Target, a coiled coil domain-containing protein from Stanieria (possibly one domain of it): MNNYINNKQLYQQKLKVQIDKLNVHIAELKTHVEHTKTDVSNQYQSKLEELYTKRELAQIKFQELQQTSEEAWEEMKQGLEKALAELNQAWKNAIYKFK
Starting binder, a 91-residue minibinder: MTKEEYYRKELEKLRKKIEGVEPRYAKEILKDFEEMERDFLKLVRSSDDLEDIKNVFFLVKLFVKSQVDLARIEEIYEEALEGKLGGKKNN

This is the structural model for those sequences.
């Protein structure tokens, strides 16, 4: 079976793995919060809220990457390659003038 | 080994895990970790409830692991936007 994998799909796979780890750790964290004494969980409440917000943002970024078309992704890559090639050519021209 | 000595060794393992991510993310995680570490060690020194101490340590541990996960997600996203991993060696 031949699978086509491009840079977008590679990064989607890497992100999926890390997001799955995060979700497992957060599920375990919530279980432990429910079993601690009230004073301890209040002590960490602000940190917990910040963590949950950061996880939500990470999920939104991942969803946006999934929804980006391959054409839009390839156009972004081509723009970067073009900019790098232009900088490289300017560099070569500068070095040539100093020979 | 005292309970404080035991948990200080466990906390050092978490610190090394934090230091494994990119320095700018590690710096932010370490601020939260050091506050949690101080509060946790106060509990270790003041409480005889070993199960409560264990449960609070698991909270600290899972908090750190979650923050490290977030940092690695950001590192991957930034690498994706740069188009290539830069040809640098990674472990």
């Amino acid at each position: 079976m031949n699978n086509y994998i491009n840079n977008k799909q590679l990064y989607q796979q890497k992100l999926k793995v890390q997001i799955d780890k995060l979700n497992v750790h957060i599920a375990e964290l919530k279980t432990h919060v429910e079993h601690t004494k009230t004073d301890v969980s209040n002590q960490y409440q602000s940190k917990l809220e910040e963590l949950y917000t950061k996880r939500e943002l990470a999920q939104i970024k991942f969803q946006e990457l999934q929804q980006t078309s391959e054409e839009a992704w390839e156009e972004m890559k081509q723009g970067l390659e073009k900019a790098l090639a232009e900088l490289n050519q300017a560099w070569k021209n500068a070095i040539y003038k100093f020979k | 080994m005292t309970k404080e000595e035991y948990y200080r060794k466990e906390l050092e393992k978490l610190r090394k895990k934090i230091e494994g991510v990119e320095p700018r993310y590690a710096k932010e995680i370490l601020k939260d970790f050091e506050e949690m570490e101080r509060d946790f060690l106060k509990l270790v020194r003041s409480s005889d409830d070993l199960e409560d101490i264990k449960n609070v340590f698991f909270l600290v541990k899972l908090f750190v692991k979650s923050q490290v996960d977030l940092a690695r997600i950001e590192e991957i996203y930034e690498e994706a936007l740069e188009g290539k991993l830069g040809g640098k060696k990674n472990n």

The site ran along two helical stretches of the target and the loop between them. The earlier stretch offered an oily strip that included Leu15, Ile19, Leu22, Leu29 and Val33, with His25 and His32 among it. The loop, Thr36 to Val40, carried Lys37 and Asp39. The later stretch added Tyr44, Leu51, Ala58 and Trp73, along with the lysines Lys47, Lys54 and Lys61. The binder met this surface mostly with its helix 3. Its Leu59, Leu62, Ile73 and Ile76 lay against the oily strip, Asp69 hydrogen-bonded to target His25 and to the backbone of target Leu22, and Glu74 formed a salt bridge with target Lys61. From helix 2, Asp32 and Glu35 both paired with target Lys47. All the structures and binding effects described here were computed by a prediction model; none was measured in a laboratory.

Round 1 combined F58L, S66R and L81Q, all in helix 3 of the binder. Phe58 had touched target His32, Ser66 had touched target Leu51, and Leu81 had only grazed target Leu80. Together the mutations were predicted to be strongly deleterious, so the starting design remained the current lead. The model could no longer place the binder reliably. Arg66 is much bulkier than serine, which may have been hard to fit beside Leu51, but the three changes were not separated.

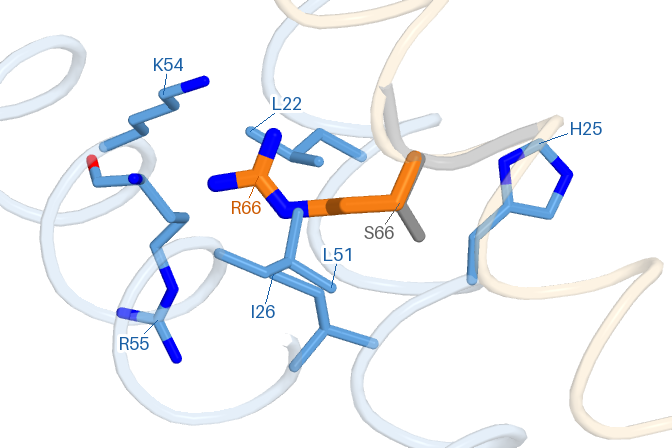
S66R, with the old side chain in gray, the new one in orange and target residues including Leu51, Lys54 and Arg55 in blue, laid onto the earlier design's pose. Throughout, dashed lines are the polar contacts of just the one model drawn; the text goes by what most predictions agree on, which may be fewer bonds.

Round 2 tested Y77L in helix 3. Tyr77 had made only light contact with target Leu15 and Lys61. The model predicted this mutation to be strongly deleterious, and the lead did not change. Leu77 actually gained contacts, reaching target Leu15, Ala58, Lys61 and Phe62, but the binder shifted and Asp69 lost its contacts with target Lys21 and Leu22, including the hydrogen bond to the Leu22 backbone. Losing that polar anchor probably outweighed the added oily contact.

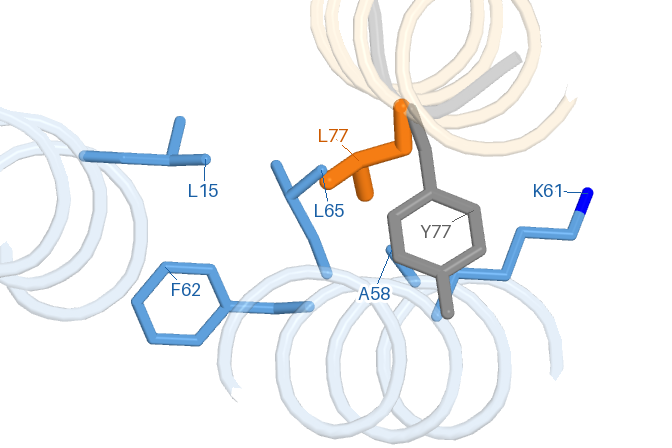
Y77L beside target Leu15, Ala58, Lys61 and Phe62, with the old binder laid onto the new pose.

Round 3 put a different side chain at the same position, Y77M, again replacing the tyrosine that lightly touched target Leu15 and Lys61. It too was predicted to be strongly deleterious, and the lead stood. No dependable binding pose came out of the model, so there were no new contacts to read. Methionine lacks tyrosine's aromatic ring and hydroxyl, and one or both may matter here.

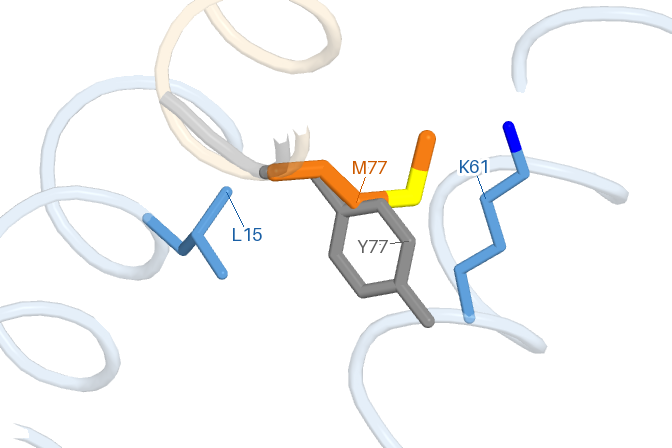
Y77M near target Leu15 and Lys61, laid onto the earlier design's pose.

Round 4 joined S66L, I73F and E79L. Ser66 had touched target Leu51, Ile73 had sat among target Gln18, Ile19, Leu22 and Ala58, and Glu79 had rested against target Tyr11. A strongly deleterious effect was predicted for the set, and none of it was kept. The binding pose again became unreliable. Phenylalanine is larger than isoleucine and may not have fitted among those four residues, though the set cannot show which change did the harm.

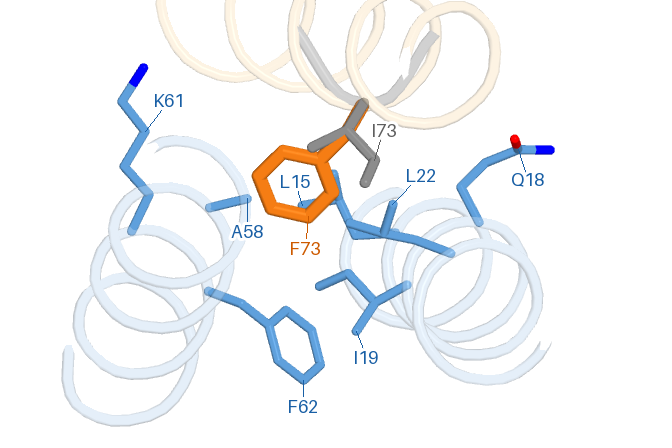
I73F among target Gln18, Ile19, Leu22 and Ala58, laid onto the earlier design's pose.

Round 5 was K84Q, near the end of helix 3, where Lys84 had just brushed target Tyr11. The prediction was deleterious, though less severely so than in the rounds before it, and the lead was unchanged. The Gln84 side chain hydrogen-bonded to the backbone of target Thr68, but the binder moved: Met36 lost target Tyr44 and Leu59 lost target Thr36, while Leu70, Ile73 and Tyr77 each picked up a contact. The new hydrogen bond apparently did not repay the shift.

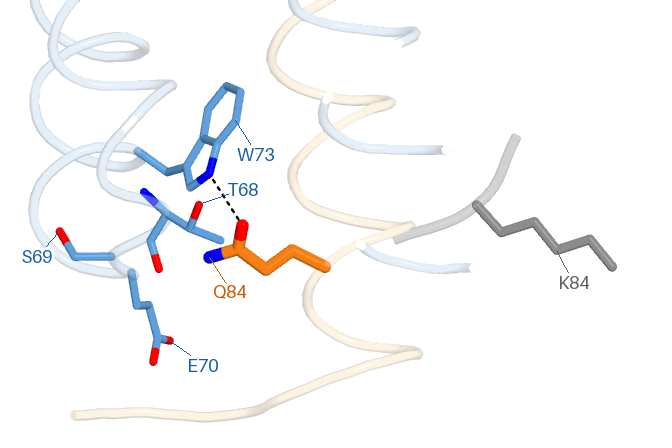
K84Q beside target Thr68, Ser69, Glu70 and Trp73, with the old binder laid onto the new pose.

Round 6 replaced an acid with E74H. Glu74 had formed the salt bridge with target Lys61. The mutation was predicted to be strongly deleterious and was dropped. His74 lay against target Leu84 and Leu87 instead, and nearby binder residues found target Leu84, Trp73 and Trp91. Histidine has no negative charge to offer a lysine, so the lost ion pair is the likeliest cause.

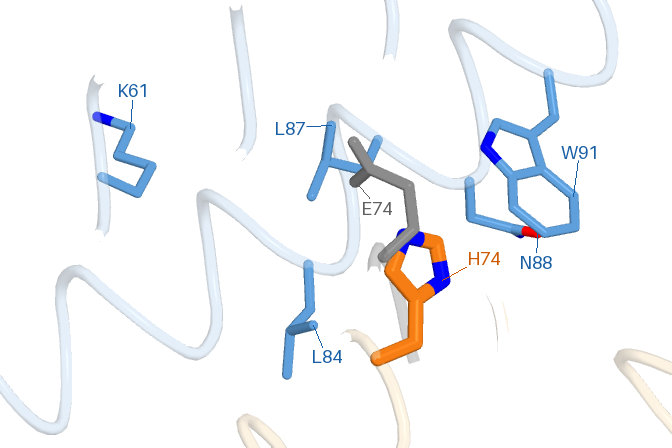
E74H with target Lys61, Leu84, Leu87 and Trp91.

Round 7 reversed a charge in helix 2 with E35K. Glu35 had shared target Lys47 with Asp32. This mutation was predicted to be beneficial, and the design carrying E35K became the current lead. Lys35 made no lasting contact with the target, while binder Lys84 came to rest on target Trp73. Giving up a salt bridge would normally be expected to cost something, so the contacts do not explain the gain.

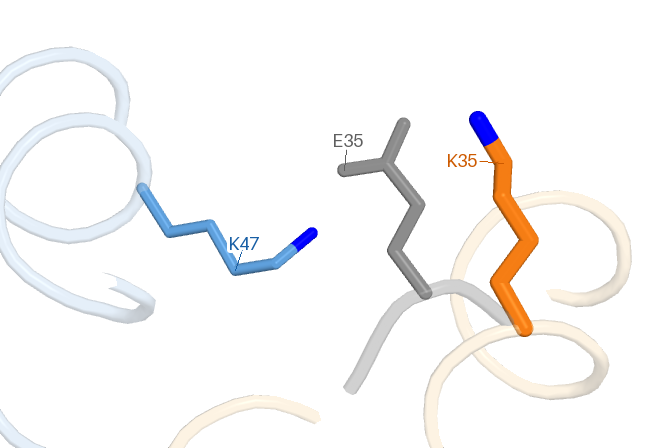
E35K near target Lys47.

Round 8 tried Y25L in helix 2, at a tyrosine with no lasting target contact. The predicted effect was strongly deleterious, and the lead held. Leu25 made no lasting contact either, so the interface offers no explanation.

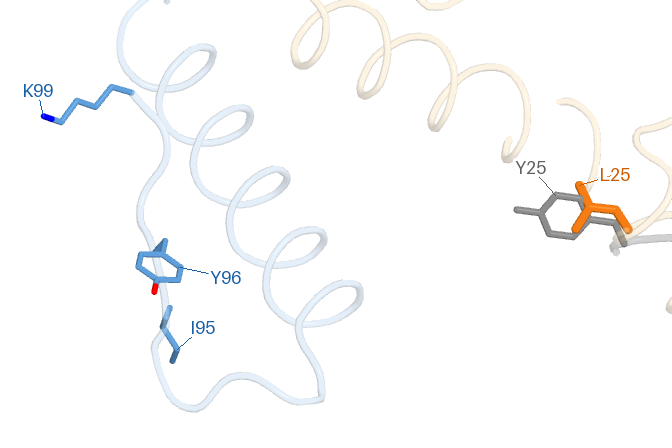
Y25L, shown with target Ile95, Tyr96 and Lys99.

Round 9 combined R72M, E78L and L81Y in helix 3. Arg72 had touched target Gln18, Glu78 had touched nothing on the target, and Leu81 had lain on target Trp73. As a group they were predicted to be deleterious, and the lead was kept. Met72 still reached Gln18 and Leu78 remained without a partner, but Tyr81 lost Trp73. That lost oily contact may have contributed, though the changes were not tested singly.

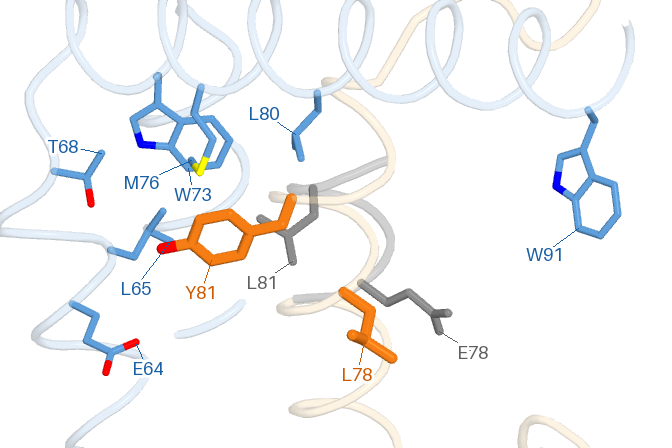
L81Y and E78L with target residues including Leu65, Trp73 and Leu80.

Round 10 returned to the partner of target Lys61 with E74F. Removing Glu74 in this way was predicted to be strongly deleterious, and the lead did not move. Phe74 made only slight contact with target Leu84. The binder shifted, and Leu62 lost target His32, Leu70 lost target Leu22 and Lys84 lost target Trp73, although Asp32 regained its salt bridge with target Lys47. An uncharged ring cannot replace the ion pair with Lys61, which probably explains much of the loss.

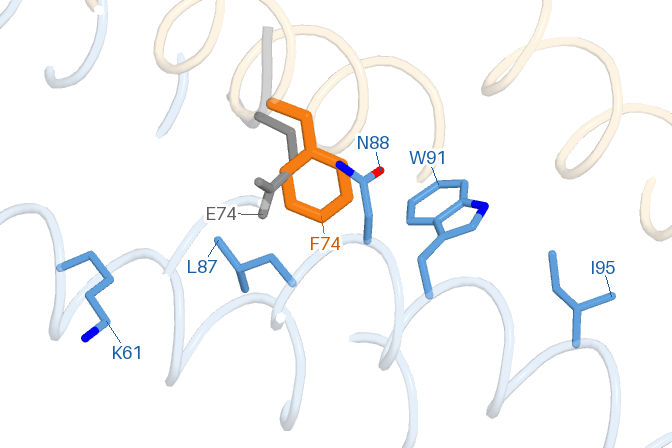
E74F near target Lys61, Leu87, Asn88 and Trp91.

Round 11 enlarged a small residue with A80L. Ala80 had touched target Tyr11. The mutation was predicted to be deleterious and was not adopted. Leu80 kept Tyr11 and added target Leu65 and Trp73, but Ile73 lost target Ala58 and Ile76 lost target Gln18. The extra bulk may have disturbed its neighbors' fit.

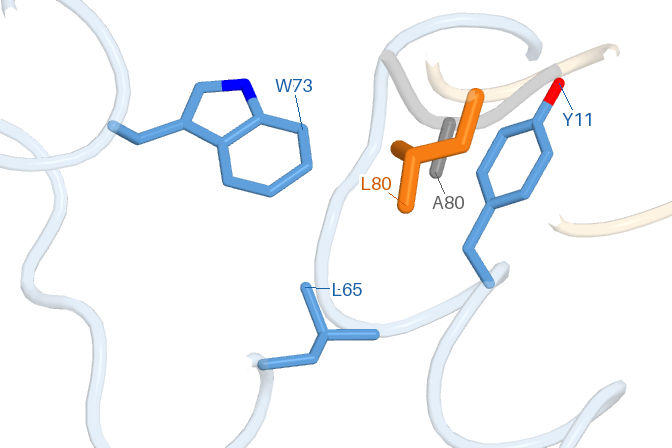
A80L with target Tyr11, Leu65 and Trp73.

Round 12 tested E74L, an oily side chain in place of the glutamate paired with target Lys61. Once more a strongly deleterious effect was predicted, leaving the lead as it was. Leu74 gathered contacts with target Leu84, Leu87, Asn88 and Trp91, but the binder shifted, costing Ile73 its contacts with target Leu22 and Ala58. The missing negative charge opposite Lys61 is again the simplest reading.

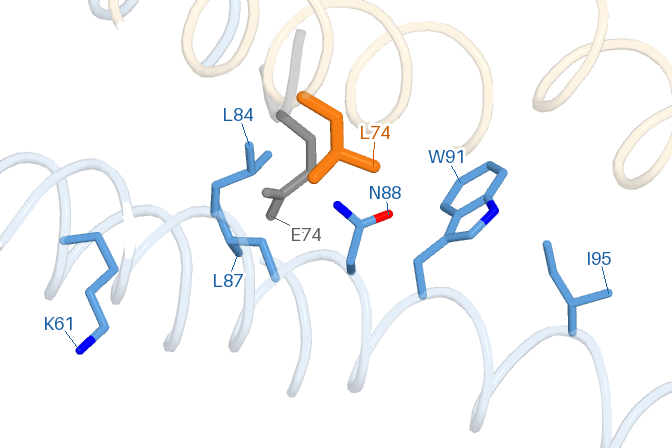
E74L with target Lys61, Leu84, Leu87, Asn88 and Trp91.

Round 13 was K89E, in the tail after helix 3, where Lys89 had no lasting target contact. It was predicted to be neutral, and the lead was retained. Glu89 touched target Tyr4, while binder Asp49 and Asp52 both lost target Lys37. These gains and losses may roughly have balanced.

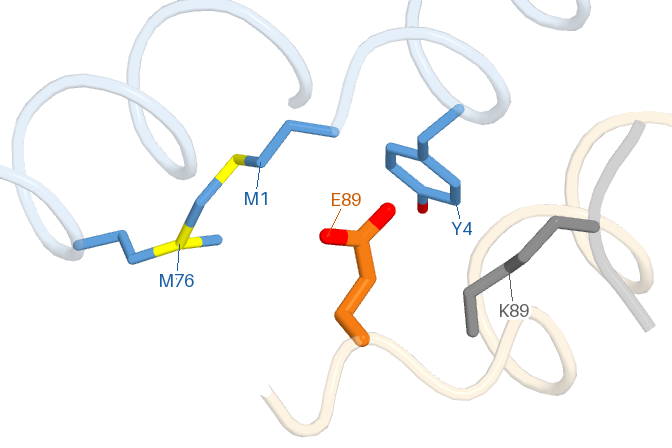
K89E beside target Met1, Tyr4 and Met76, with the old binder laid onto the new pose.

Round 14 lengthened an acid with D69E. Asp69 had touched target Lys21 and Leu22 and hydrogen-bonded to His25 and the Leu22 backbone. The change was predicted to be strongly deleterious, and aspartate stayed in the lead. Glu69 still touched all three target residues but no longer made either hydrogen bond. The charge was the same, so the longer side chain was probably a poor fit for those bonds.

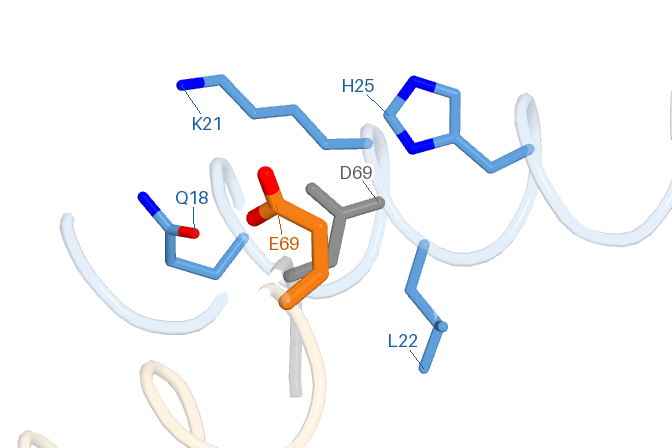
D69E with target Gln18, Lys21, Leu22 and His25.

Round 15 placed a charge on helix 2 with L43K, where Leu43 had made no lasting target contact. It was predicted to be beneficial, and L43K joined E35K in the current lead. Lys43 made only faint contact with target Val40. The neighboring Asp39 is acidic, so a positive charge may suit this end of the site, although no salt bridge appeared in this model.

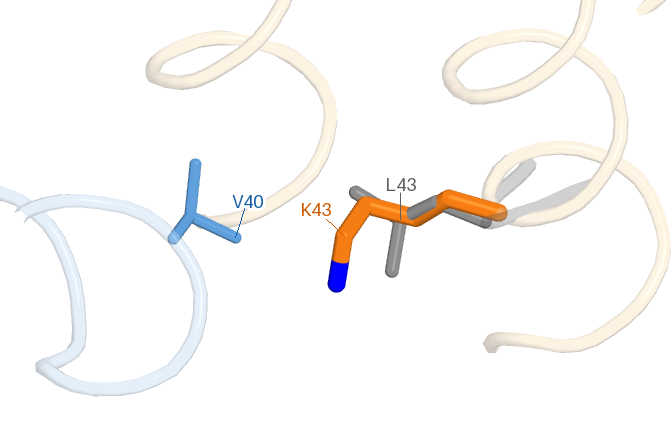
L43K near target Val40.

Round 16 introduced a polar group with L59N. Leu59 had been surrounded by target Leu29, His32, Val33, Thr36 and Tyr44. The model judged the mutation strongly deleterious, and the lead was unchanged. It also gave no trustworthy pose for the variant. Polar asparagine is likely a poor match for a largely oily pocket.

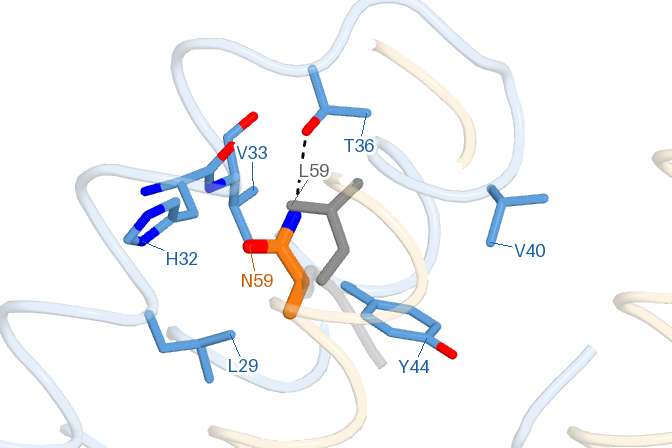
L59N with target Leu29, His32, Val33, Thr36 and Tyr44.

Round 17 brought together D32E, F58I and S66A. In the lead, Asp32 had no lasting target contact, Phe58 touched target His32 and Ser66 touched target Leu51. The trio was predicted to be beneficial, and all three mutations entered the current lead. Glu32 formed a salt bridge with target Lys47, though it also lay close to the like-charged Glu50, while Ile58 and Ala66 kept the contacts of the residues they replaced. The regained ion pair may have helped, but the three effects cannot be told apart.

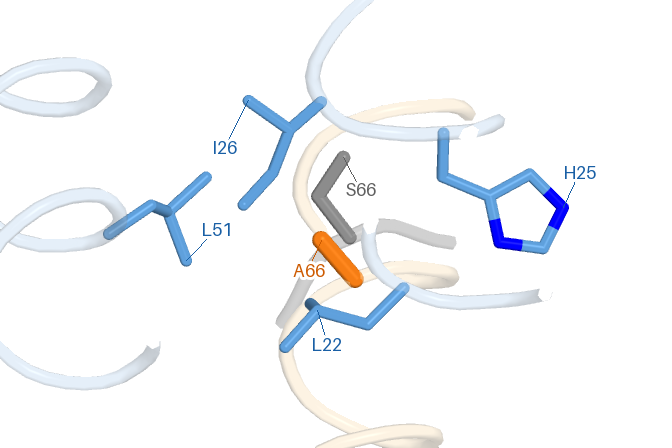
S66A with target Leu22, His25, Ile26 and Leu51.

Round 18 tested E28P in helix 2, at a binder glutamate without lasting target contact. The predicted effect was neutral, and the mutation was not carried forward. Pro28 made no lasting contact either, which is consistent with a position that matters little to the interface.

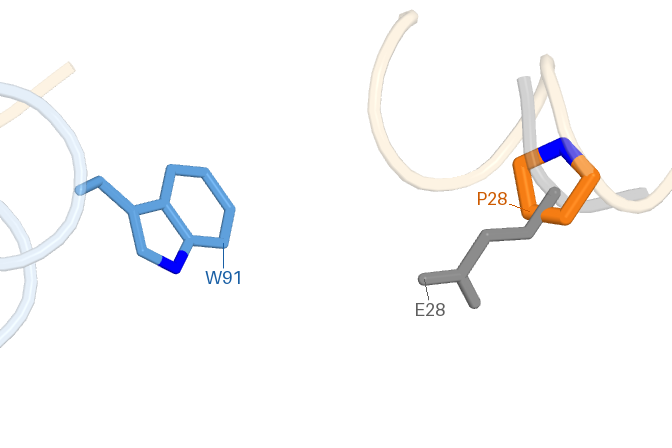
E28P, shown with target Trp91.

The best design overall was therefore the lead from round 17, with D32E, E35K, L43K, F58I and S66A: MTKEEYYRKELEKLRKKIEGVEPRYAKEILKEFEKMERDFLKKVRSSDDLEDIKNVFILVKLFVKAQVDLARIEEIYEEALEGKLGGKKNN

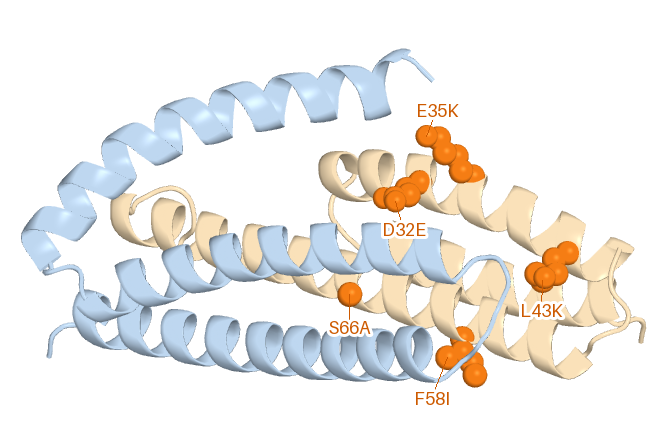
The whole final complex, with the target in pale blue, the binder in pale orange and the side chains that differ from the start as orange spheres.

Taken together, these changes were predicted to be strongly beneficial relative to the starting design. In the final model, Lys43 formed a salt bridge with target Asp39, and Glu32 and Glu74 paired with target Lys47 and Lys61.

For this target, the predictions favor a binder helix that sets oily side chains against the strip from Leu15 to Val33 and places acids precisely among them. Position 59 needs an oily residue such as leucine. Position 69 needs aspartate, since even glutamate lost the hydrogen bonds. Position 74 needs an acid facing Lys61: histidine, phenylalanine and leucine were all predicted to fail there, however many oily contacts they gained. Tyrosine is favored at 77 over leucine or methionine, and alanine at 80 over leucine. Lysine is favored over glutamine at 84 and over the original residues at 35 and 43, although the reason at 35 is unclear. Tyr25 is also best left alone, despite lacking a target contact.

Other lessons are less certain because the mutations came in groups. A small residue at 66 looks safer, since arginine and leucine appeared only in failing sets and alanine in a favorable one. Isoleucine at 73 and leucine at 81 are sensible to keep, but neither was tested alone, and the separate effects of D32E and F58I remain unknown. Positions 28 and 89 appear tolerant of the changes tried. Above all, the predictions advise against trading a well-placed charge or hydrogen bond for extra oily contact.